Q: The target is bacterial 2-amino-4-hydroxy-6-hydroxymethyldihydropteridine pyrophosphokinase.

Target sequence: MSIAILSFGSNLGNKLQHIRNSILDIKSDKKIKILRYSNIYETEPIGVVGQNNFYNCVITIKTEYTSGELLQFLQSVEIKNGRTREYKWSPRTIDIDIIDFDRMILESEILTLPHPRMHERKFVLLPMKEVYPDYIHPKFNMDIDTMIDKITGQYCYNLNLENWYHE

Starting minibinder: MEFPFTAKAKERRAVEQLRPLMAKVRRSRGSARGEADKAELREALGYLGQYLSQETIREVLEVLR

Here is the predicted structure of the unmutated complex.
């Protein structure tokens, strides 16, 4: 059994419901057990006027999948829950990333672990503090607060939604 | 049609969508179309920004300046 950290994002339609539906699909898989949920964070888009904010969250899971098998499973969840109306830039209603898998450092054509940009993103690091507060980045040897302190200009707010995920 | 789902593929696809918009802004700077082209690039950045590195975000913002 492996421990993985997953990040979710949505900026189209009923953002909370898109995240909930994806998590329900993940929870229903027999090879996955969700360990912890963060709250929902609201993240302002960069350089835009009039676009909706993103909702973001992070969960920790225990899984029998390998990292490659987990990637394939999560892609299927994104496809199932990711129907979008036509938009110019082909965004998804849901975006799911593997942030970390067993603290592995992996660089391959299809998968980079930890996520190559996780240390630059408050919308990952802030919810991650809730579900894995003692995380140390295996490549950079930085704790979460150190990574957050290096980031300027990102606006990401905890929505404090009690029991948003419905067990 | 298969949408690429890896972290690097998502970033690459976002950059590929931004590159022609940035070039368009550079070409139209100072013309009547320049502000409309900037508005389009800003809109794209808003949708695509969560796929980008901070370095790329700074580059796009420099073009928008």
């Amino acid at each position: 059994m492996s421990i993985a950290i997953l990040s979710f994002g949505s900026n189209l339609g009923n953002k909370l419901q898109h995240i909930r539906n994806s998590i329900l699909d993940i929870k229903s898989d027999k090879k996955i057990k969700i360990l912890r949920y963060s709250n929902i964070y609201e993240t302002e888009p960069i350089g835009v006027v009039g676009q909706n904010n993103f909702y973001n969250c992070v969960i920790t899971i225990k899984t029998e999948y390998t990292s490659g098998e987990l990637l394939q499973f999560l892609q299927s969840v994104e496809i199932k829950n990711g129907r979008t109306r036509e938009y110019k830039w082909s965004p998804r209603t849901i975006d799911i990333d593997i942030i970390d898998f067993d603290r592995m450092i992996l660089e391959s054509e299809i998968l980079t672990l930890p996520h190559p940009r996780m240390h630059e993103r408050k919308f990952v690091l802030l919810p991650m503090k809730e579900v894995y507060p003692d995380y140390i980045h295996p490549k950079f040897n930085m704790d979460i607060d150190t990574m957050i302190d290096k980031i300027t200009g990102q606006y990401c707010y905890n929505l404090n939604l009690e029991n948003w995920y419905h067990e | 049609m298969e949408f690429p789902f890896t972290a690097k593929a998502k970033e690459r696809r976002a950059v590929e969508q931004l590159r022609p918009l940035m070039a368009k802004v550079r070409r139209s700077r100072g013309s009547a179309r320049g502000e409309a082209d900037k508005a389009e690039l800003r809109e794209a950045l808003g949708y695509l920004g969560q796929y980008l590195s901070q370095e790329t975000i700074r580059e796009v913002l420099e073009v928008l300046r």

A: All structures and outcomes here are computed predictions, plausible but not verified by measurement.

Q: The first mutant has aspartate in place of Lys10 and threonine in place of Ala44. On the target, Lys10 forms salt bridges to Glu78, Asp95 and Asp97 and a hydrogen bond to the Ile96 backbone, while Ala44 rests against Trp89. Which describes it better, stronger or weaker?

A: Far weaker, by prediction, so the starting design stays. The complex cannot be modelled reliably, but aspartate is probably repelled by the acidic cluster that suits lysine.

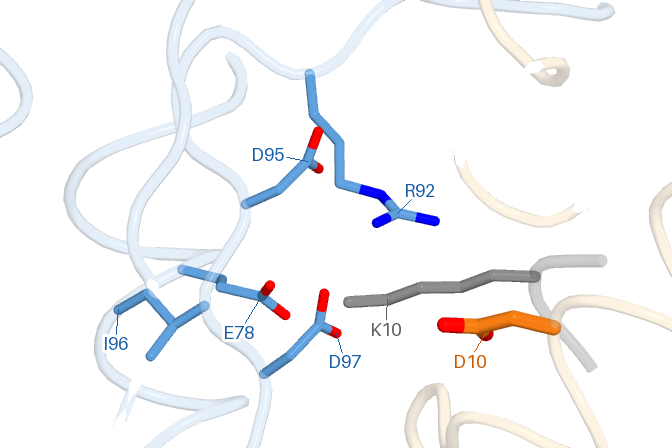
Aspartate (orange) in place of Lys10 (gray), with target Glu78, Asp95 and Asp97 (blue). Only one of the repeated predictions is pictured each time, with dashes for its possible hydrogen bonds; only those that persist from model to model count as bonds in the text.

Q: Serine in place of Thr6 and leucine in place of Lys8 alter residues that lean on target Ile110 and graze Thr112, respectively. Should I worry about binding?

A: No, it is predicted to improve, making this the best design so far. Ser6 only brushes the target, but Leu8 settles against its Pro116, a nonpolar contact that may explain the gain.

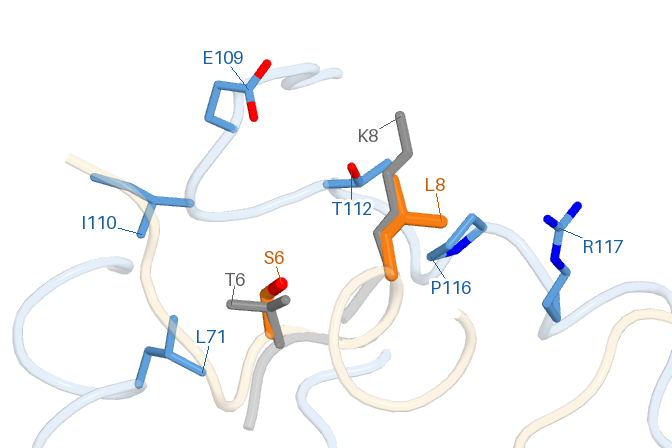
Serine in place of Thr6 and leucine in place of Lys8, with target Ile110 and Pro116.

Q: Take leucine in place of Glu2, asparagine in place of Phe3 and arginine in place of Tyr51. Only Tyr51, in the second helix, has a steady contact, with target Asp95. Is this mutant stronger?

A: Yes, it is modelled as stronger, and all three carry forward. Arg51 forms a salt bridge to target Asp95 despite the nearby positive Arg92. Asn3 meets target Leu71 and hydrogen-bonds to Gln75, while Leu2 grazes Glu109. Either new polar interaction could be responsible.

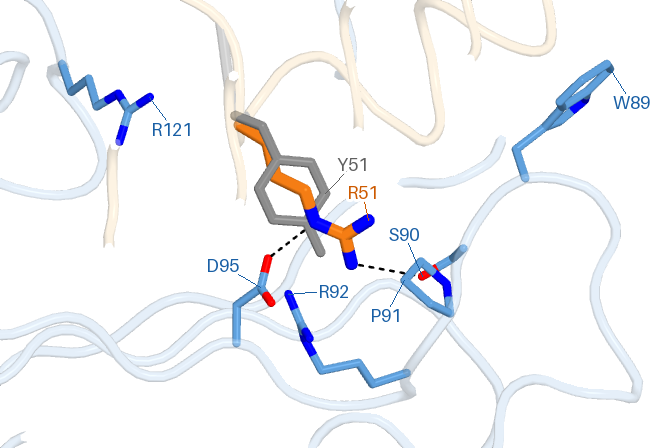
Arginine in place of Tyr51, with target Arg92 and Asp95.

Q: Now tyrosine in place of Phe5, glutamate in place of Gln17 and glutamine in place of Arg65. Phe5 lies against target Gln75, Glu78 and Ile79, Gln17 skims Trp89, and Arg65 has no lasting partner. Improvement or regression?

A: Neither; it is computed to be on par and is not kept. Tyr5 hydrogen-bonds to target Arg92 and Glu17 to Ser90, perhaps merely replacing bonds to water.

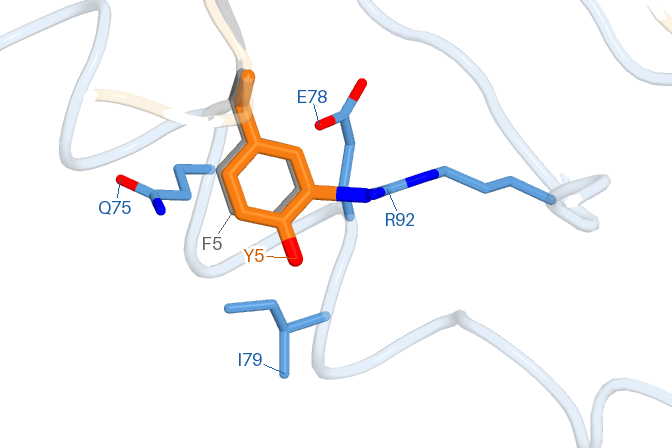
Tyrosine in place of Phe5, with target Gln75, Ile79 and Arg92.

Q: What happens with tyrosine in place of Phe5, on that same patch, plus alanine in place of Lys24, which is off the interface?

A: Predicted binding hardly changes, and neither is adopted. Tyr5 sits against target Gln75, Ile79 and Arg92, suggesting that either aromatic ring serves.

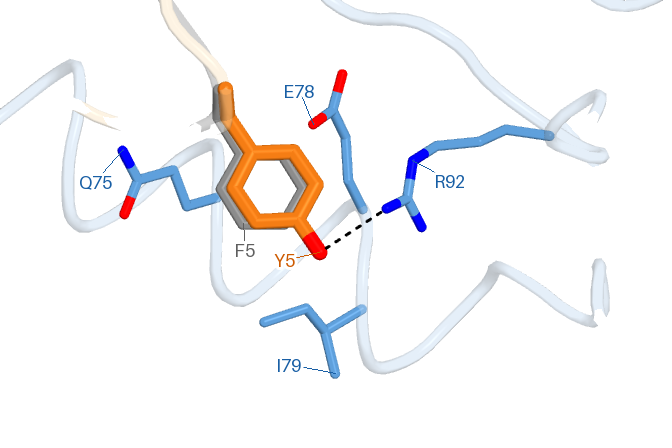
Tyrosine in place of Phe5, with target Gln75, Glu78 and Ile79.

Q: Consider tryptophan in place of Ser6, tyrosine in place of Leu8 and asparagine in place of Arg51. The old residues respectively brush target Leu71 and Ile110, cover Pro116 and pair with Asp95. Weaker or stronger?

A: Much weaker, in the prediction. Trp6 reaches target Leu71 and Gln75, possibly displacing binder Asn3 and Phe5, which lose contacts there. Tyr8 keeps target Pro116, while Asn51 trades the salt bridge for a hydrogen bond.

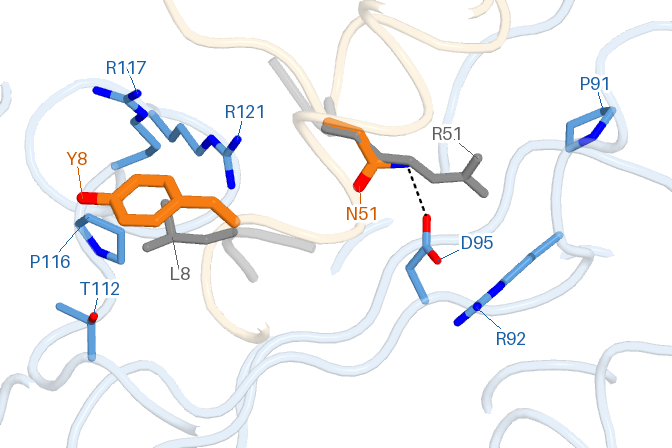
Asparagine in place of Arg51 and tyrosine in place of Leu8, with target Asp95 and Pro116.

Q: This mutant has arginine in place of both Lys10 and Gln50, and phenylalanine in place of Arg51. Lys10 and Arg51 engage the target's acidic cluster; Gln50 fits against its Phe54 and Phe123 and hydrogen-bonds to Asn56. Is it better described as stronger or weaker?

A: Far weaker, as modelled. Arg10 keeps target Glu78 and Asp97 but loses the Ile96 bond and approaches positive Arg92. Arg50 swaps target Asn56 and Phe123 for a salt bridge to Asp95, which Phe51 cannot make. Charge alone seems insufficient here.

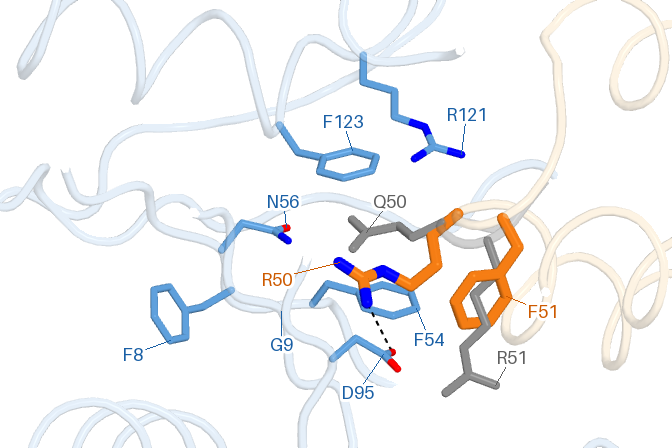
Arginine in place of Gln50 and phenylalanine in place of Arg51, with target Phe54, Asn56 and Asp95.

Q: What about tyrosine in place of Lys10, serine in place of Arg42 and methionine in place of Leu45? Lys10 holds the target's acids, Arg42 rests on its Gly47 and Val48, and Leu45 grazes Ile46. Is there cause for worry?

A: Yes, binding is predicted to worsen greatly. Tyr10 hydrogen-bonds to target Glu78 and Arg92, probably a poor exchange for salt bridges. Ser42 bonds to the target's Gly47 backbone, and Met45 adds nothing evident.

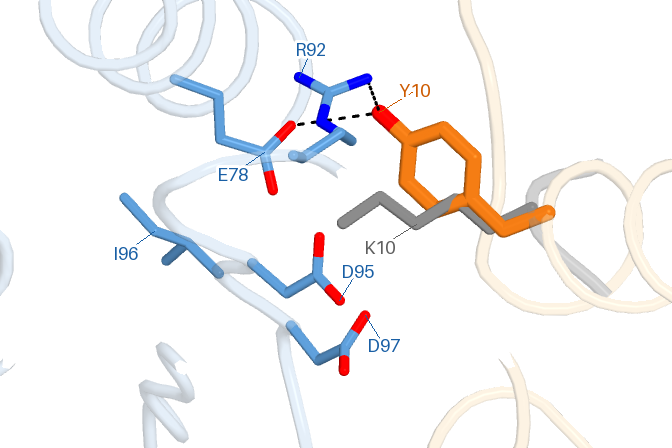
Tyrosine in place of Lys10, with target Glu78 and Arg92.

Q: Try tryptophan in place of Ala7, which nestles against target His115 and Pro116, with arginine in place of both Lys10 and Gln50, partners of the target's acids and Asn56. Does that beat the best design so far?

A: No, it is expected to be much weaker. No dependable binding arrangement emerges, so contacts cannot explain it, though tryptophan may be too large for alanine's space.

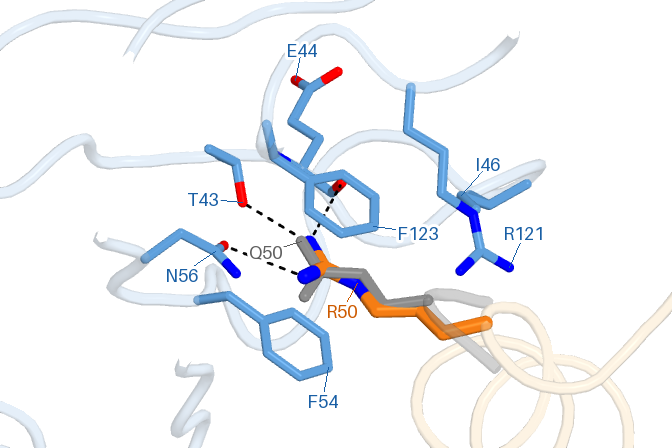
Arginine in place of Gln50, with target Phe54, Asn56 and Phe123.

Q: Suppose alanine goes in place of both Lys10, at the acidic cluster, and Glu40, which pairs with target Lys88 and touches Trp89. A step forward or back?

A: A large predicted step back. Neither alanine keeps a steady contact, so the missing salt bridges are the likely cause.

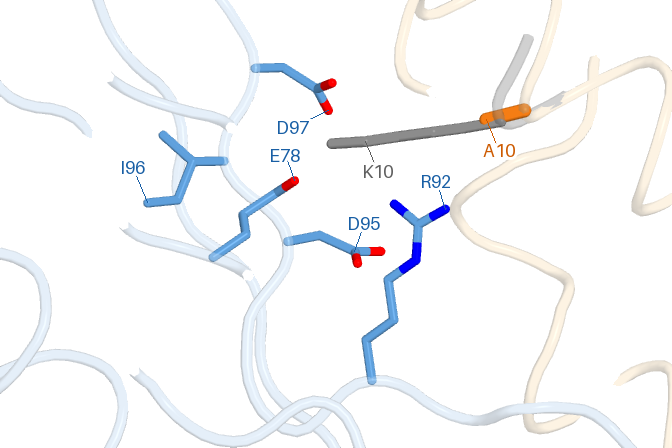
Alanine in place of Lys10, with target Glu78, Asp95 and Asp97.

Q: Next come phenylalanine in place of Glu43, tyrosine in place of Arg51 and histidine in place of Gln54. The old residues respectively skim target Trp89, pair with Asp95 and lie against Glu120. How does binding respond?

A: Computed binding falls sharply, although Phe43 meets target Gln51 and Trp89, and His54 adds hydrogen bonds. Tyr51 touches target Asp95 without a salt bridge, binder Glu40 loses target Lys88, and binder Tyr47 loses Trp89. Those losses may outweigh the gains.

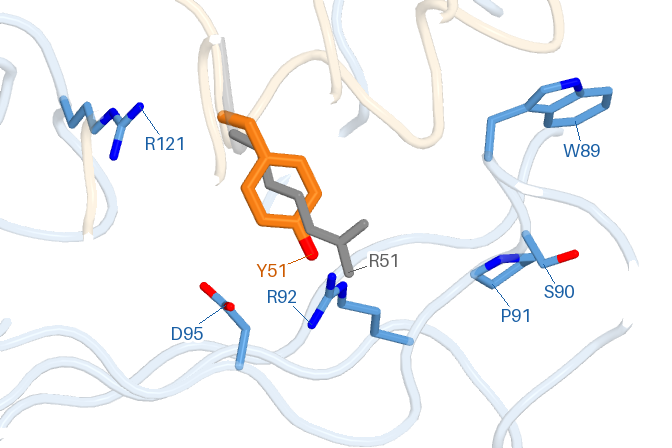
Tyrosine in place of Arg51, with target Trp89, Arg92 and Asp95.

Q: Histidine in place of Leu8, valine in place of Lys10 and isoleucine in place of Glu43 change residues at target Pro116, the acidic cluster and the edge of Trp89. Stronger or weaker?

A: Far weaker, by prediction. Ile43 gains target Tyr87 and Trp89, but His8 makes only glancing contact, and binder Val10 and Glu40 disengage. Leaving the acids without lysine probably contributes.

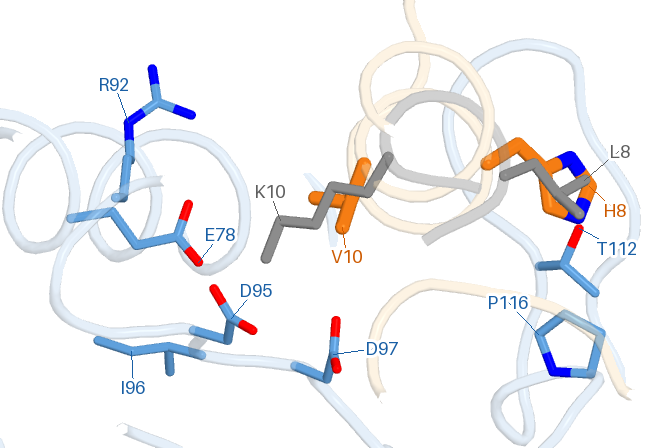
Valine in place of Lys10 and histidine in place of Leu8, with target Asp97 and Pro116.

Q: Take just tyrosine in place of Phe5, beside target Gln75, Glu78 and Ile79, and glutamate in place of Gln17, which skims Trp89. Is that stronger?

A: No, it is modelled as equivalent and is not kept. Tyr5 adds contact with target Arg92 and Glu17 hydrogen-bonds to Ser90, apparently for little net benefit.

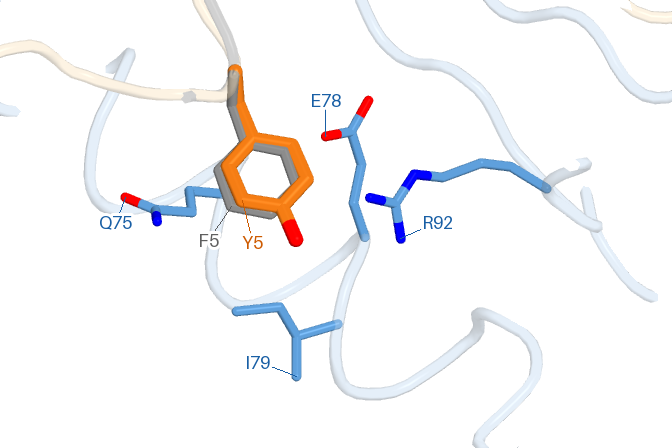
Tyrosine in place of Phe5, with target Glu78, Ile79 and Arg92.

Q: Combine tyrosine in place of Phe5 and glutamate in place of Gln17 with glycine in place of Ala9, a first-helix residue without steady target contact. Regression or improvement?

A: A predicted improvement, and all three carry forward. Since the other two are neutral together, glycine appears decisive, though it makes no steady contact either. It may let the helix adjust: binder Asn3 gains a backbone hydrogen bond with target Glu109, and binder Tyr47 reaches target Tyr87.

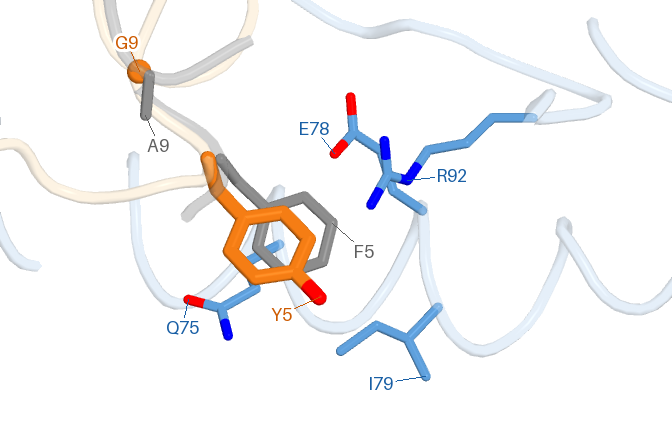
Tyrosine in place of Phe5 and glycine in place of Ala9, with target Gln75 and Ile79.

Q: Now phenylalanine in place of each of Leu8, Gln50 and Leu52. Leu8 covers target Pro116, Gln50 engages Phe54, Asn56 and Phe123, and Leu52's backbone bonds to Arg121. Which fits, stronger or weaker?

A: Much weaker, as computed. Phe8 keeps target Pro116, but Phe50 loses Asn56 and Phe123, and Phe52 loses the Arg121 bond. Bulky rings seem to disturb this hydrogen-bonded region.

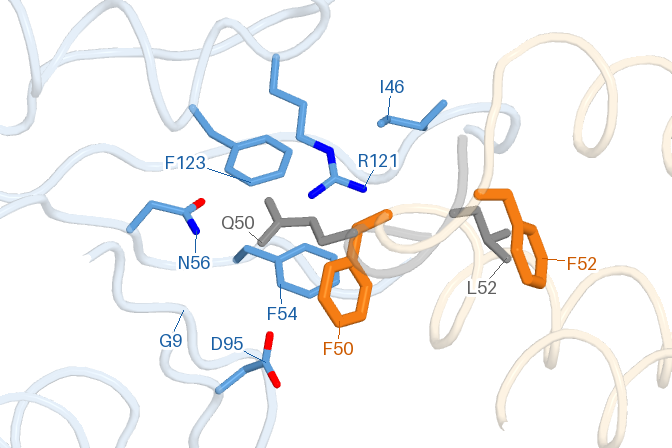
Phenylalanine in place of Gln50 and Leu52, with target Asn56, Arg121 and Phe123.

Q: Consider tyrosine in place of Leu21, tryptophan in place of Arg51 and alanine in place of Leu61. The old residues respectively touch target Trp89, pair with Asp95, and graze Ile46 and Gly47. Should I be concerned?

A: Yes, binding is predicted to worsen. Tyr21 hydrogen-bonds to target Trp89, and Ala61 loses contact. Trp51 lies against target Phe54 and Arg92 and hydrogen-bonds to Asp95, perhaps only partly replacing the salt bridge.

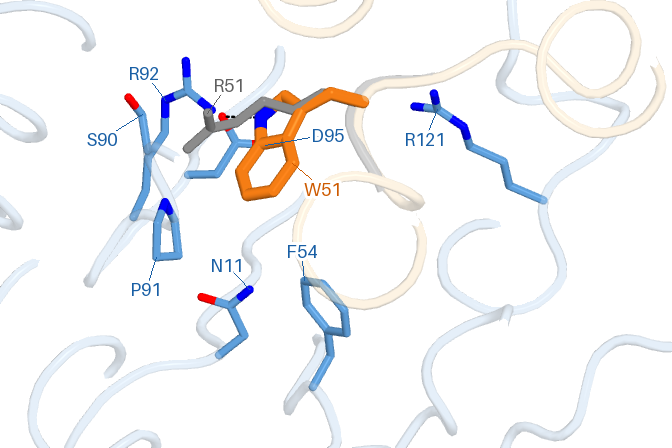
Tryptophan in place of Arg51, with target Phe54, Arg92 and Asp95.

Q: Take leucine in place of Tyr5, glycine in place of Glu43 and arginine in place of Gln50. Tyr5 covers target Gln75 and Ile79, Glu43 brushes Gln51 and Trp89, and Gln50 bonds to Asn56. Is this mutant stronger?

A: No, it is predicted to be far weaker. Leu5 shifts from target Ile79 to Leu71, and Arg50 loses Asn56. Gly43 may loosen the second helix, as binder Leu21, Glu40 and Tyr47 also lose contacts.

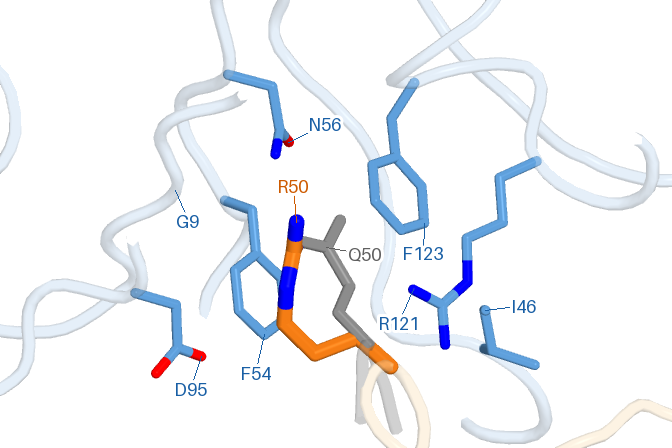
Arginine in place of Gln50, with target Phe54, Asn56 and Phe123.

Q: Which design is best overall?

A: The one carrying Leu2, Asn3, Tyr5, Ser6, Leu8, Gly9, Glu17 and Arg51. Its interface is confidently modelled, and it is predicted to bind far better than the start.

Its sequence: MLNPYSALGKERRAVEELRPLMAKVRRSRGSARGEADKAELREALGYLGQRLSQETIREVLEVLR

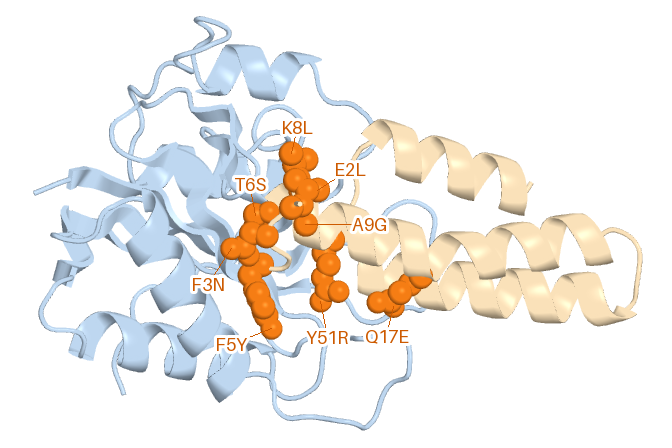
The final complex, with the target pale blue, the binder pale orange and the substituted side chains as orange spheres.

Q: What does this target want from a binder?

A: The predictions favor lysine at binder position 10 and arginine at 51, facing the target's acidic Glu78, Asp95 and Asp97, and glutamine at 50, bonding to target Asn56 beside Phe54 and Phe123. Every mutant replacing one of these fares worse, though always alongside other substitutions.

They also favor surrounding target Trp89 with binder Leu21, Ala44, Tyr47 and Leu48, while Glu40 pairs with target Lys88. Near the binder's N-terminus, they prefer an aromatic ring at 5, small residues at 6, 7 and 9, and leucine at 8 against target Pro116.

They argue against adding bulk at 6, 7, 50 or 52, treating arginine as interchangeable with Lys10, or giving up salt bridges for extra nonpolar contact.